Engineer: How does a binder grip a site that mixes bare loop backbone, exposed hydrophobic side chains and charged groups? The target is an acylphosphatase from Bacillaceae: MAKLHAHMIISGRVQGVGFRFTTLQLADKYGITGWVRNLPDSTVEIEAEGKAEQLYQFIDQIKAGPSRVAKVRNVELSISDQLINYRTFNLKH

The starting binder is a nanobody, numbered sequentially along its chain: QVQLVESGGGLVQPGGSLRLSCAASGFTLISYFMYWVRQAPGKGPEWLSHMYGEDGSTKYTDSVKGRFTISRDNAKNTLYLQMNSLKPDDTAVYYCVAESMRENGLLYWGQGTQVTVSS

Computed backbone of the complex, before any changes:
């Protein structure tokens, strides 16, 4: 199964509510590499790479709100086959 | 002033157990997302477990699920990590981390406590 690259900007109640760290756990579960970070405009940014089926499952979980206190209002998603080839999934500054 | 002080680390044989404590001051645990994070020499941080204070819900990474248990004592404002069935790969500095909702996810870290698992 070919790998894809996803870039996501997530809006809603997504900072200070465990979003980034639940994202790390989901990435591990689905074999996703990349990173997650808080942006100054109160959004969360994700770069995610993985096998297509697992990547779409990961994205679905992010859209559903990976933390019970998080509320996802909107996800701006871009999918590409041009990989960065991240080796791990990390919290980024 | 937010402060986190970890304790309870040490040297233990494979298969052994340790209980880590994280004494918090300057805030109430129930109002924060609390985490245990470990960092082995030459490796990046691994976020092991968290607990959300208001509902007490917990999550664990697969590498420790079933072996480690996060808990707290609200009267003592203290977070715990019970570590059972320890393996050499669990050797690391263990940190307590608090995520502030009011400060847009700002993280407060403790000083860390060393856990060494060796025969």
């Amino acid at each position: 199964m070919a790998k894809l690259h996803a870039h996501m900007i997530i809006s809603g109640r997504v900072q200070g509510v465990g979003f980034r760290f639940t994202t790390l756990q989901l990435a591990d579960k689905y074999g996703i590499t990349g990173w997650v970070r808080n942006l100054p405009d109160s959004t969360v940014e994700i770069e995610a790479e993985g096998k297509a089926e697992q990547l779409y499952q990961f994205i679905d979980q992010i859209k559903a709100g990976p933390s019970r206190v998080a509320k996802v209002r909107n996800v701006e998603l871009s999918i590409s086959d041009q990989l960065i080839n991240y080796r791990t999934f990390n919290l980024k500054h | 002033q937010v402060q986190l002080v970890e304790s309870g680390g040490g040297l233990v044989q494979p298969g052994g157990s340790l209980r880590l404590s994280c004494a918090a001051s300057g805030f109430t645990l129930i109002s924060y997302f609390m985490y245990w994070v470990r960092q082995a020499p030459g490796k990046g941080p691994e976020w092991l477990s968290h607990m959300y204070g208001e509902d007490g819900s917990t999550k664990y990474t697969d590498s420790v699920k079933g072996r480690f248990t996060i808990s707290r004592d609200n009267a003592k404002n203290t977070l715990y990590l019970q570590m059972n069935s320890l393996k050499p790969d669990d050797t690391a500095v263990y940190y307590c981390v608090a995520e502030s909702m009011r400060e847009n996810g700002l993280l407060y870290w403790g000083q860390g406590t060393q856990v060494t698992v060796s025969s």

Analyst: It has to replace the water around polar groups with suitable partners while covering the greasy ones. All structures and binding changes here are computed, not measured, and reflect a model's view of each variant's interface. Each variant is compared with the template, the best design so far.

Engineer: What would you expect from changing the binder's Tyr35 to Arg in CDR1 and Gly105 to Asn in CDR3?

Analyst: Expect much weaker binding, with no reliable pose. Tyr35 lies against the target's Phe21, and the Gly105 backbone hydrogen-bonds to the target's Arg20. Burying a charge or crowding the loop could each be responsible.

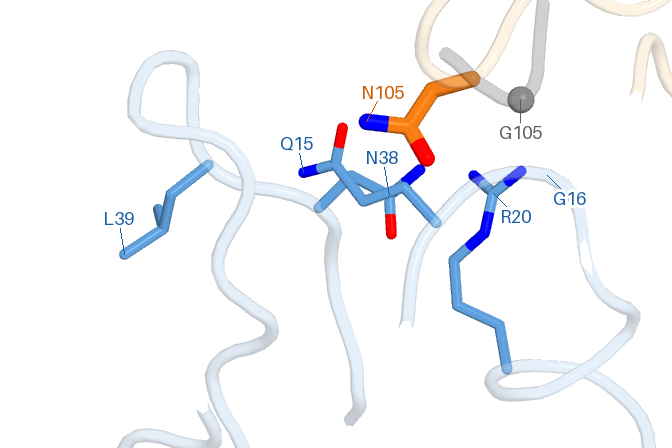
Gly105 to Asn, laid onto the template's pose near the target's Arg20 and Asn38, with the old side chain gray, the new one orange and target residues blue. The close-ups each come from a single predicted structure, whose polar contacts are dashed; the discussion ignores those that don't recur across predictions.

Engineer: In which direction does Tyr35 to Ile, with Lys59 to Arg in CDR2, push binding?

Analyst: Downward, in the prediction. Ile35 still touches the target's Phe21. Arg59 keeps lysine's hydrogen bond to the target's Pro66 backbone but gives up packing against Thr22 and Gln25. Neighboring contacts also rearrange, so the cause is unclear.

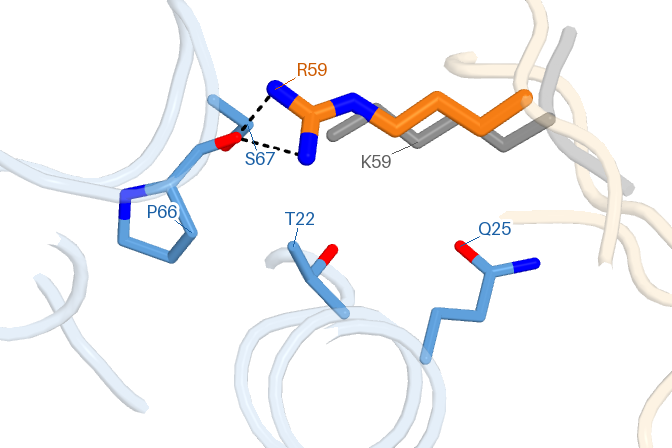
Lys59 to Arg beside the target's Thr22, Gln25 and Pro66.

Engineer: With Glu99 to Met and Gly105 to Ser, both in CDR3, is the binder tighter or looser?

Analyst: Far looser, as modelled, and it finds no convincing pose. Glu99 hydrogen-bonds to the backbone of the target's Gly16 and Gly18 and forms a salt bridge with Arg20. Methionine cannot replace that chemistry, though Ser105 may contribute to the loss.

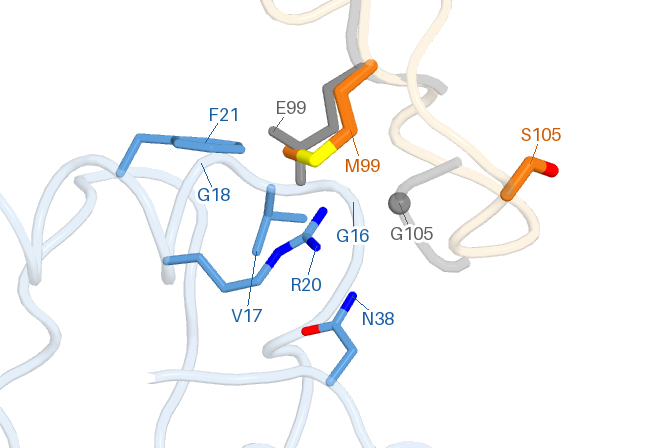
Glu99 to Met and Gly105 to Ser, laid onto the template's pose near the target's Gly16, Gly18 and Arg20.

Engineer: Give me a call on Tyr35 to His with Lys59 to Ser: keep, cut or indifferent?

Analyst: Keep; predicted binding improves, and both changes enter the template. His35 retains the contact with the target's Phe21, while Ser59 makes no steady contact. The framework's Val37 now reaches Phe21, and Trp47 reaches the target's Gln25. Smaller side chains may let this face settle closer, but neither change can take the credit alone.

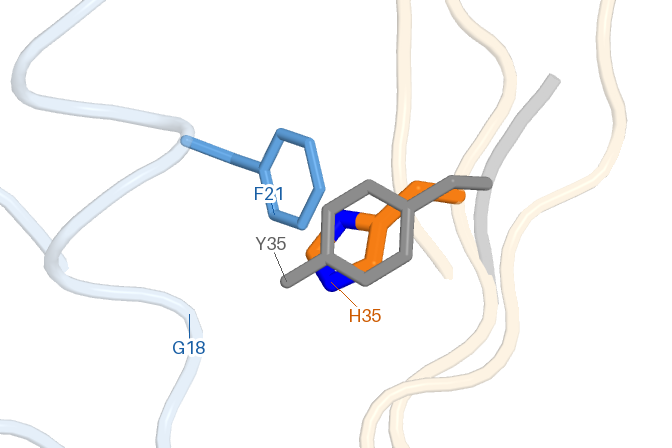
Tyr35 to His beside the target's Gly18 and Phe21.

Engineer: Where does Asp55 to Leu in CDR2, with Glu99 to Gln, land relative to the template?

Analyst: Far below it in predicted binding, without a dependable pose. The template's Asp55 pairs with the target's Arg68, and Glu99 with Arg20. Glutamine keeps glutamate's shape, but both charges disappear together, which probably explains the loss.

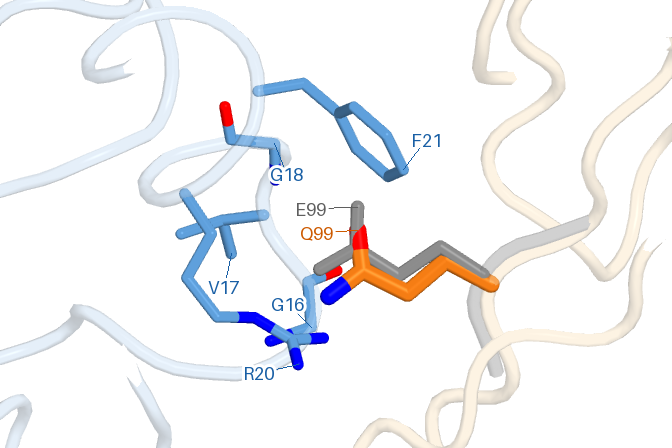
Glu99 to Gln, laid onto the template's pose near the target's Gly16, Gly18 and Arg20.

Engineer: Does Phe33 to Asp in CDR1 make the binder stick better?

Analyst: No, predicted binding is much worse, and the pose becomes uncertain. Phe33 covers the target's Val17 and Val69. A short, charged side chain would probably shed water there with nothing to compensate.

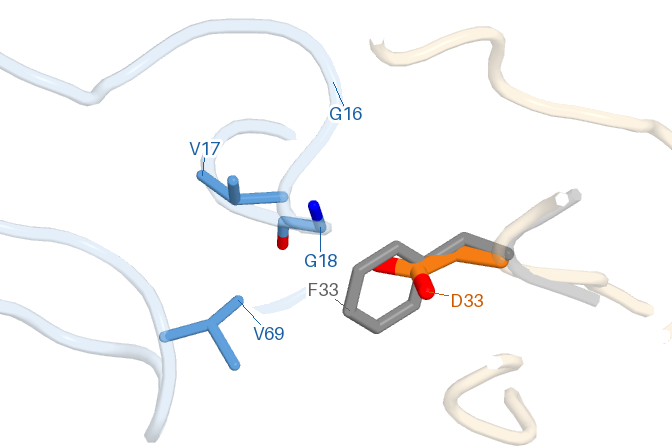
Phe33 to Asp beside the target's Val17 and Val69.

Engineer: What would you expect from Ser57 to Lys in CDR2, with Gly105 to Asn?

Analyst: Expect much weaker binding. Ser57 hydrogen-bonds to the target's Arg68, whereas Lys57 presses a positive charge against it. Asn105 touches the target's Asn38 but loses the backbone bond to Arg20. Repulsion and a disturbed loop are both plausible causes.

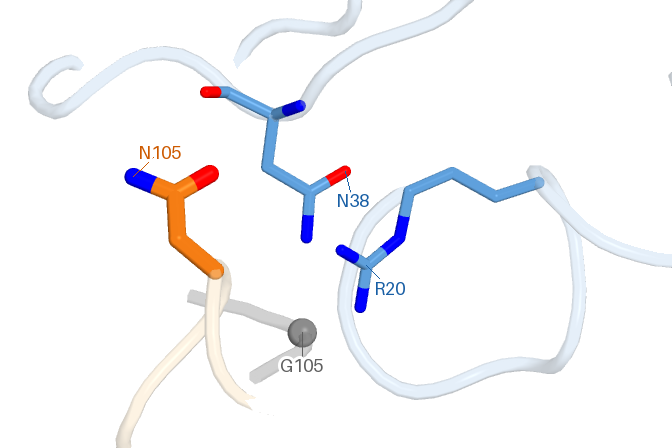
Gly105 to Asn near the target's Arg20 and Asn38, with the old binder laid onto the new pose.

Engineer: Which way does Phe33 to Tyr push binding?

Analyst: Nowhere much; the prediction stays about level, and the template keeps Phe33. Tyrosine covers the same target residues, Val17 and Val69, and its hydroxyl appears to add nothing.

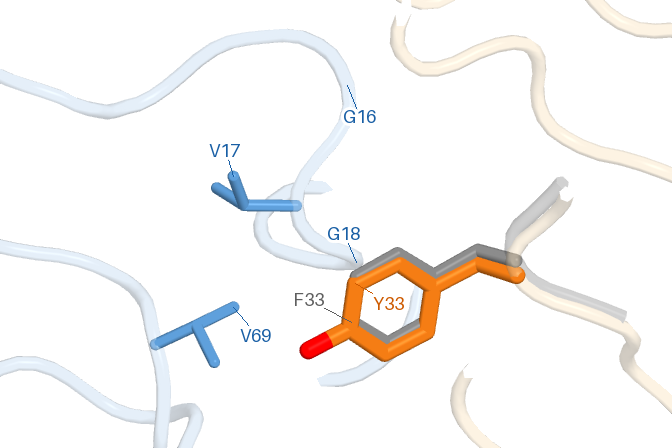
Phe33 to Tyr beside the target's Val17 and Val69.

Engineer: Is the variant with Val97 to Tyr and Ser100 to Tyr, both in CDR3, tighter or looser?

Analyst: Much looser, by prediction, with no settled pose. Val97 sits against the target's Phe21, and Ser100 only grazes Gly16. There may be too little room for one or both rings.

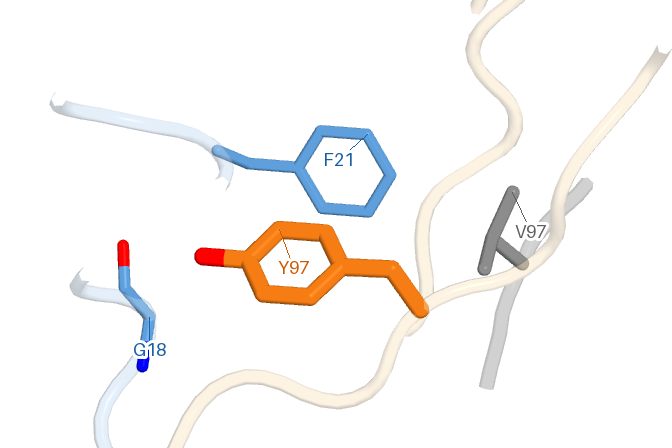
Val97 to Tyr near the target's Gly18 and Phe21.

Engineer: What is your call on Phe33 to His with Asp55 to Glu?

Analyst: Cut; modelled binding worsens and the pose shifts. His33 leaves the target's two valines to touch Gly16 and hydrogen-bond to its backbone. Glu55 loses the salt bridge to Arg68. The new contacts apparently fail to make up for the old ones.

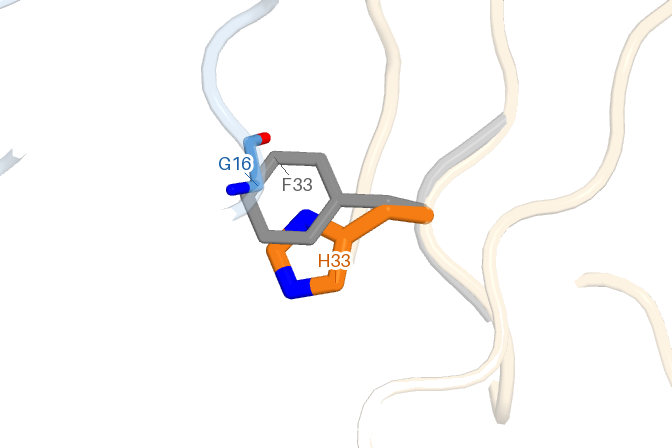
Phe33 to His near the target's Gly16, with the old binder laid onto the new pose.

Engineer: Where does Tyr52 to Glu in CDR2, with Leu107 to Arg in CDR3, land?

Analyst: Far below the template, as computed, and no clear pose emerges. Tyr52 rests on the target's Val69, and Leu107 on Arg20 and Phe21. The changes would put a charge against a valine and an arginine beside another arginine; either could be costly.

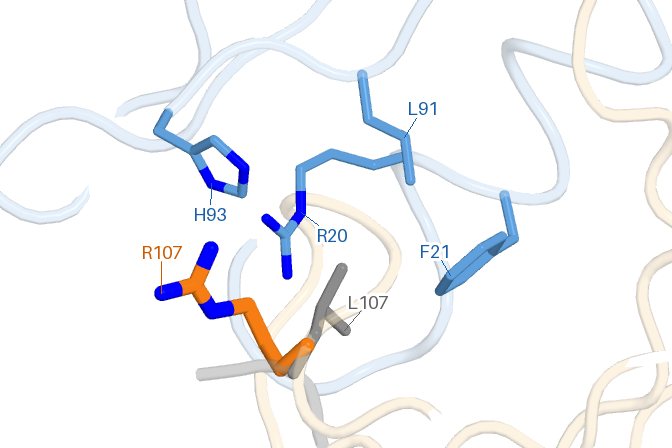
Leu107 to Arg, laid onto the template's pose near the target's Arg20 and Phe21.

Engineer: Does Phe33 to Leu, with Met101 to His in CDR3, make it stick better?

Analyst: Yes, predicted binding improves, and both join the template. Leu33 keeps the target's Val17 but lets go of Val69. Met101 brushes the target's Arg13 and Gly16, and His101 brushes only Gly16. These contacts don't explain the gain, although a ring at 33 is evidently dispensable here.

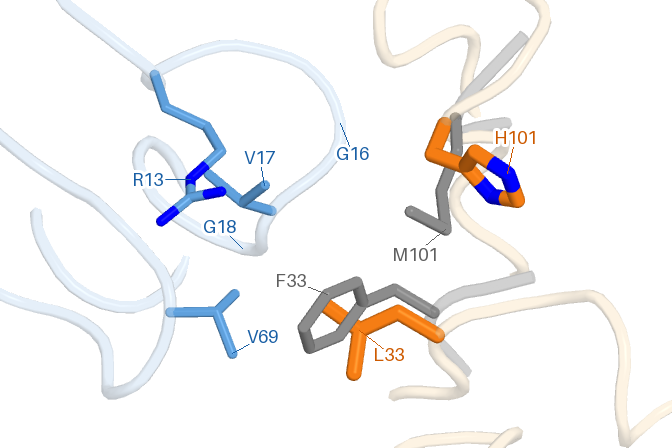
Phe33 to Leu and Met101 to His near the target's Arg13, Gly16, Val17 and Val69.

Engineer: What would you expect from Leu107 to Glu?

Analyst: Expect stronger binding, probably, so Glu107 goes into the template. Like leucine, it lies against the target's Phe21, but it turns simple packing on Arg20 into a salt bridge, the likely source of the gain. CDR3 also adjusts: His101 hydrogen-bonds to the target's Gly16 backbone and Glu103 to Ser42, while the backbone bonds from Asn104 to Asn38 and Gly105 to Arg20 disappear.

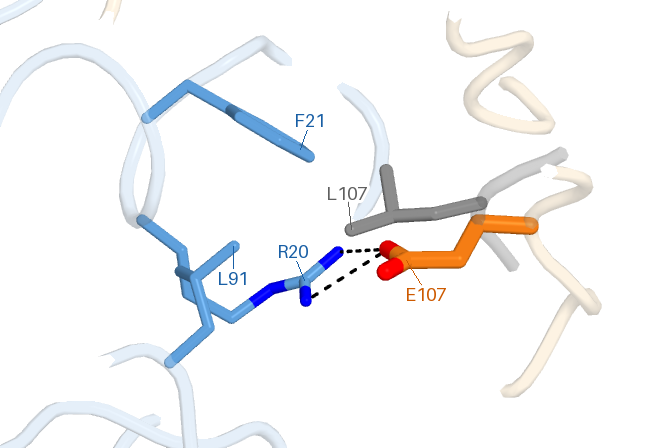
Leu107 to Glu beside the target's Arg20 and Phe21.

Engineer: In which direction does Ser100 to Leu push binding?

Analyst: Sharply downward, in the prediction. Either residue only skims the target's Gly16, so direct contact doesn't explain it. The binder's Asn104 loses its packing and hydrogen bond with the target's Pro40, suggesting that the larger side chain reshapes CDR3.

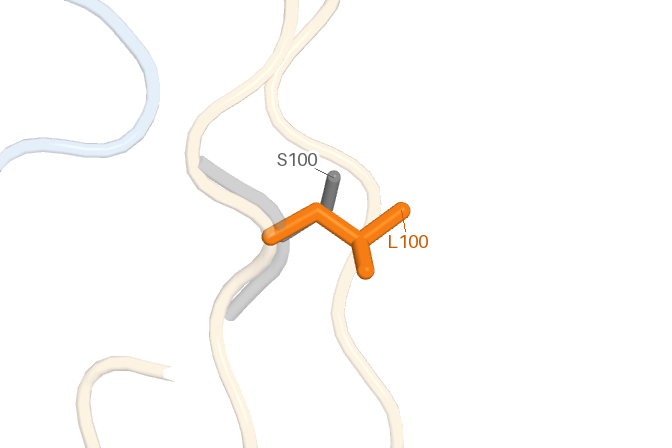
Ser100 to Leu, with no target residue close enough to be drawn.

Engineer: Is Asp55 to Glu with Glu107 to Asp tighter or looser?

Analyst: Looser, as modelled. Asp107 preserves the contacts with the target's Arg20 and Phe21, but Glu55 again fails to hold Arg68. The binder's Tyr52 and Ser57 lose that arginine too, and His101 loses its bond to Gly16. That points toward position 55, without clearing Asp107.

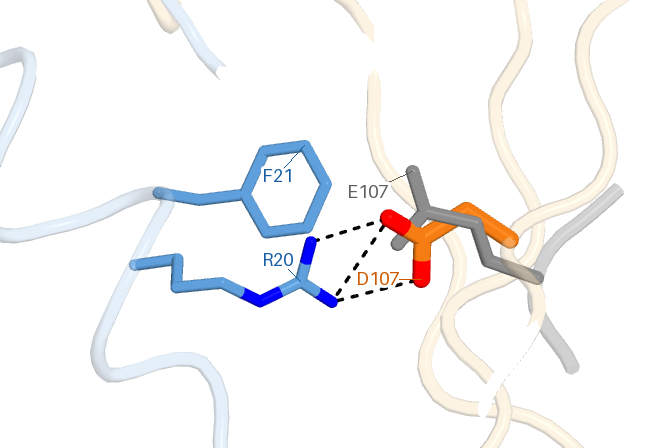
Glu107 to Asp beside the target's Arg20 and Phe21.

Engineer: Keep, cut or indifferent on Glu99 to Phe?

Analyst: Cut; predicted binding falls steeply, and no credible pose remains. A bulky ring can replace neither the hydrogen bonds to the target's Gly16 and Gly18 nor the bridge to Arg20. This lone change supports the inference that losing Glu99 also hurts the methionine and glutamine variants.

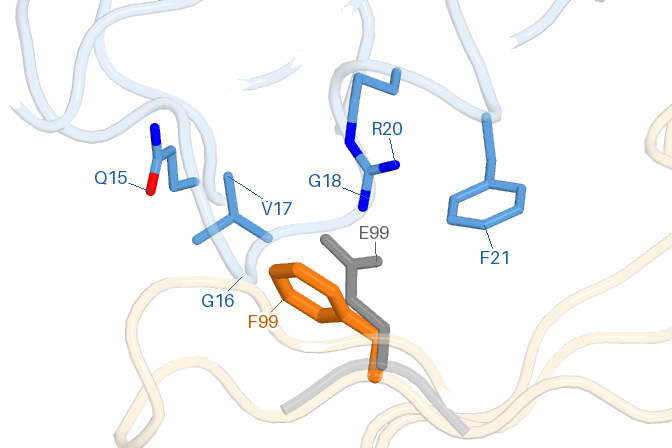
Glu99 to Phe, laid onto the template's pose near the target's Gly16, Gly18, Arg20 and Phe21.

Engineer: Which design comes out best overall?

Analyst: The one carrying Leu33, His35, Ser59, His101 and Glu107. It has a confidently modelled interface and is predicted to bind far better than the start: QVQLVESGGGLVQPGGSLRLSCAASGFTLISYLMHWVRQAPGKGPEWLSHMYGEDGSTSYTDSVKGRFTISRDNAKNTLYLQMNSLKPDDTAVYYCVAESHRENGLEYWGQGTQVTVSS

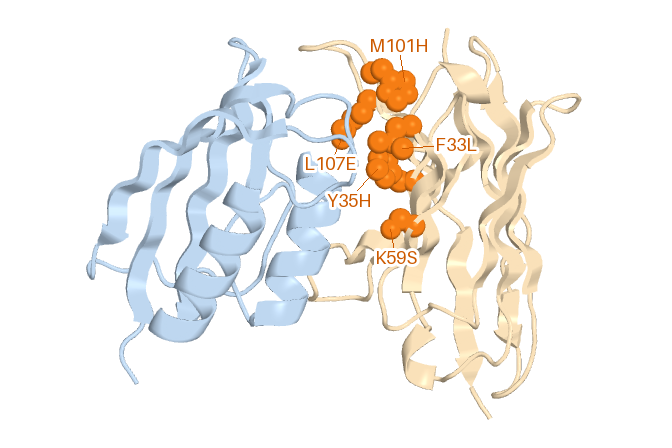
The whole final complex, with the target pale blue, the binder pale orange and side chains that differ from the start as orange spheres.

Engineer: So what does this target want from a binder?

Analyst: The predictions favor well-placed acids. The binder's Glu99 meets the target's Gly16 and Gly18 backbone and shares Arg20 with Glu107. Asp55 holds the target's Arg68, supported by Tyr52 and Ser57; the longer glutamate loses that bridge in both variants carrying it.

They also favor covering the target's Phe21 with the binder's His35, Val37, Trp47, Val97 and Trp109, and its Val17 with a hydrophobic residue at 33, whether leucine or an aromatic ring.

The clearest things to avoid are aspartate at 33, loss of Glu99 and bulk at 100. Positive charges facing the target's arginines, arginine at 35, tyrosine at 97 and replacements for Gly105 also look unfavorable, though each appears only alongside another change.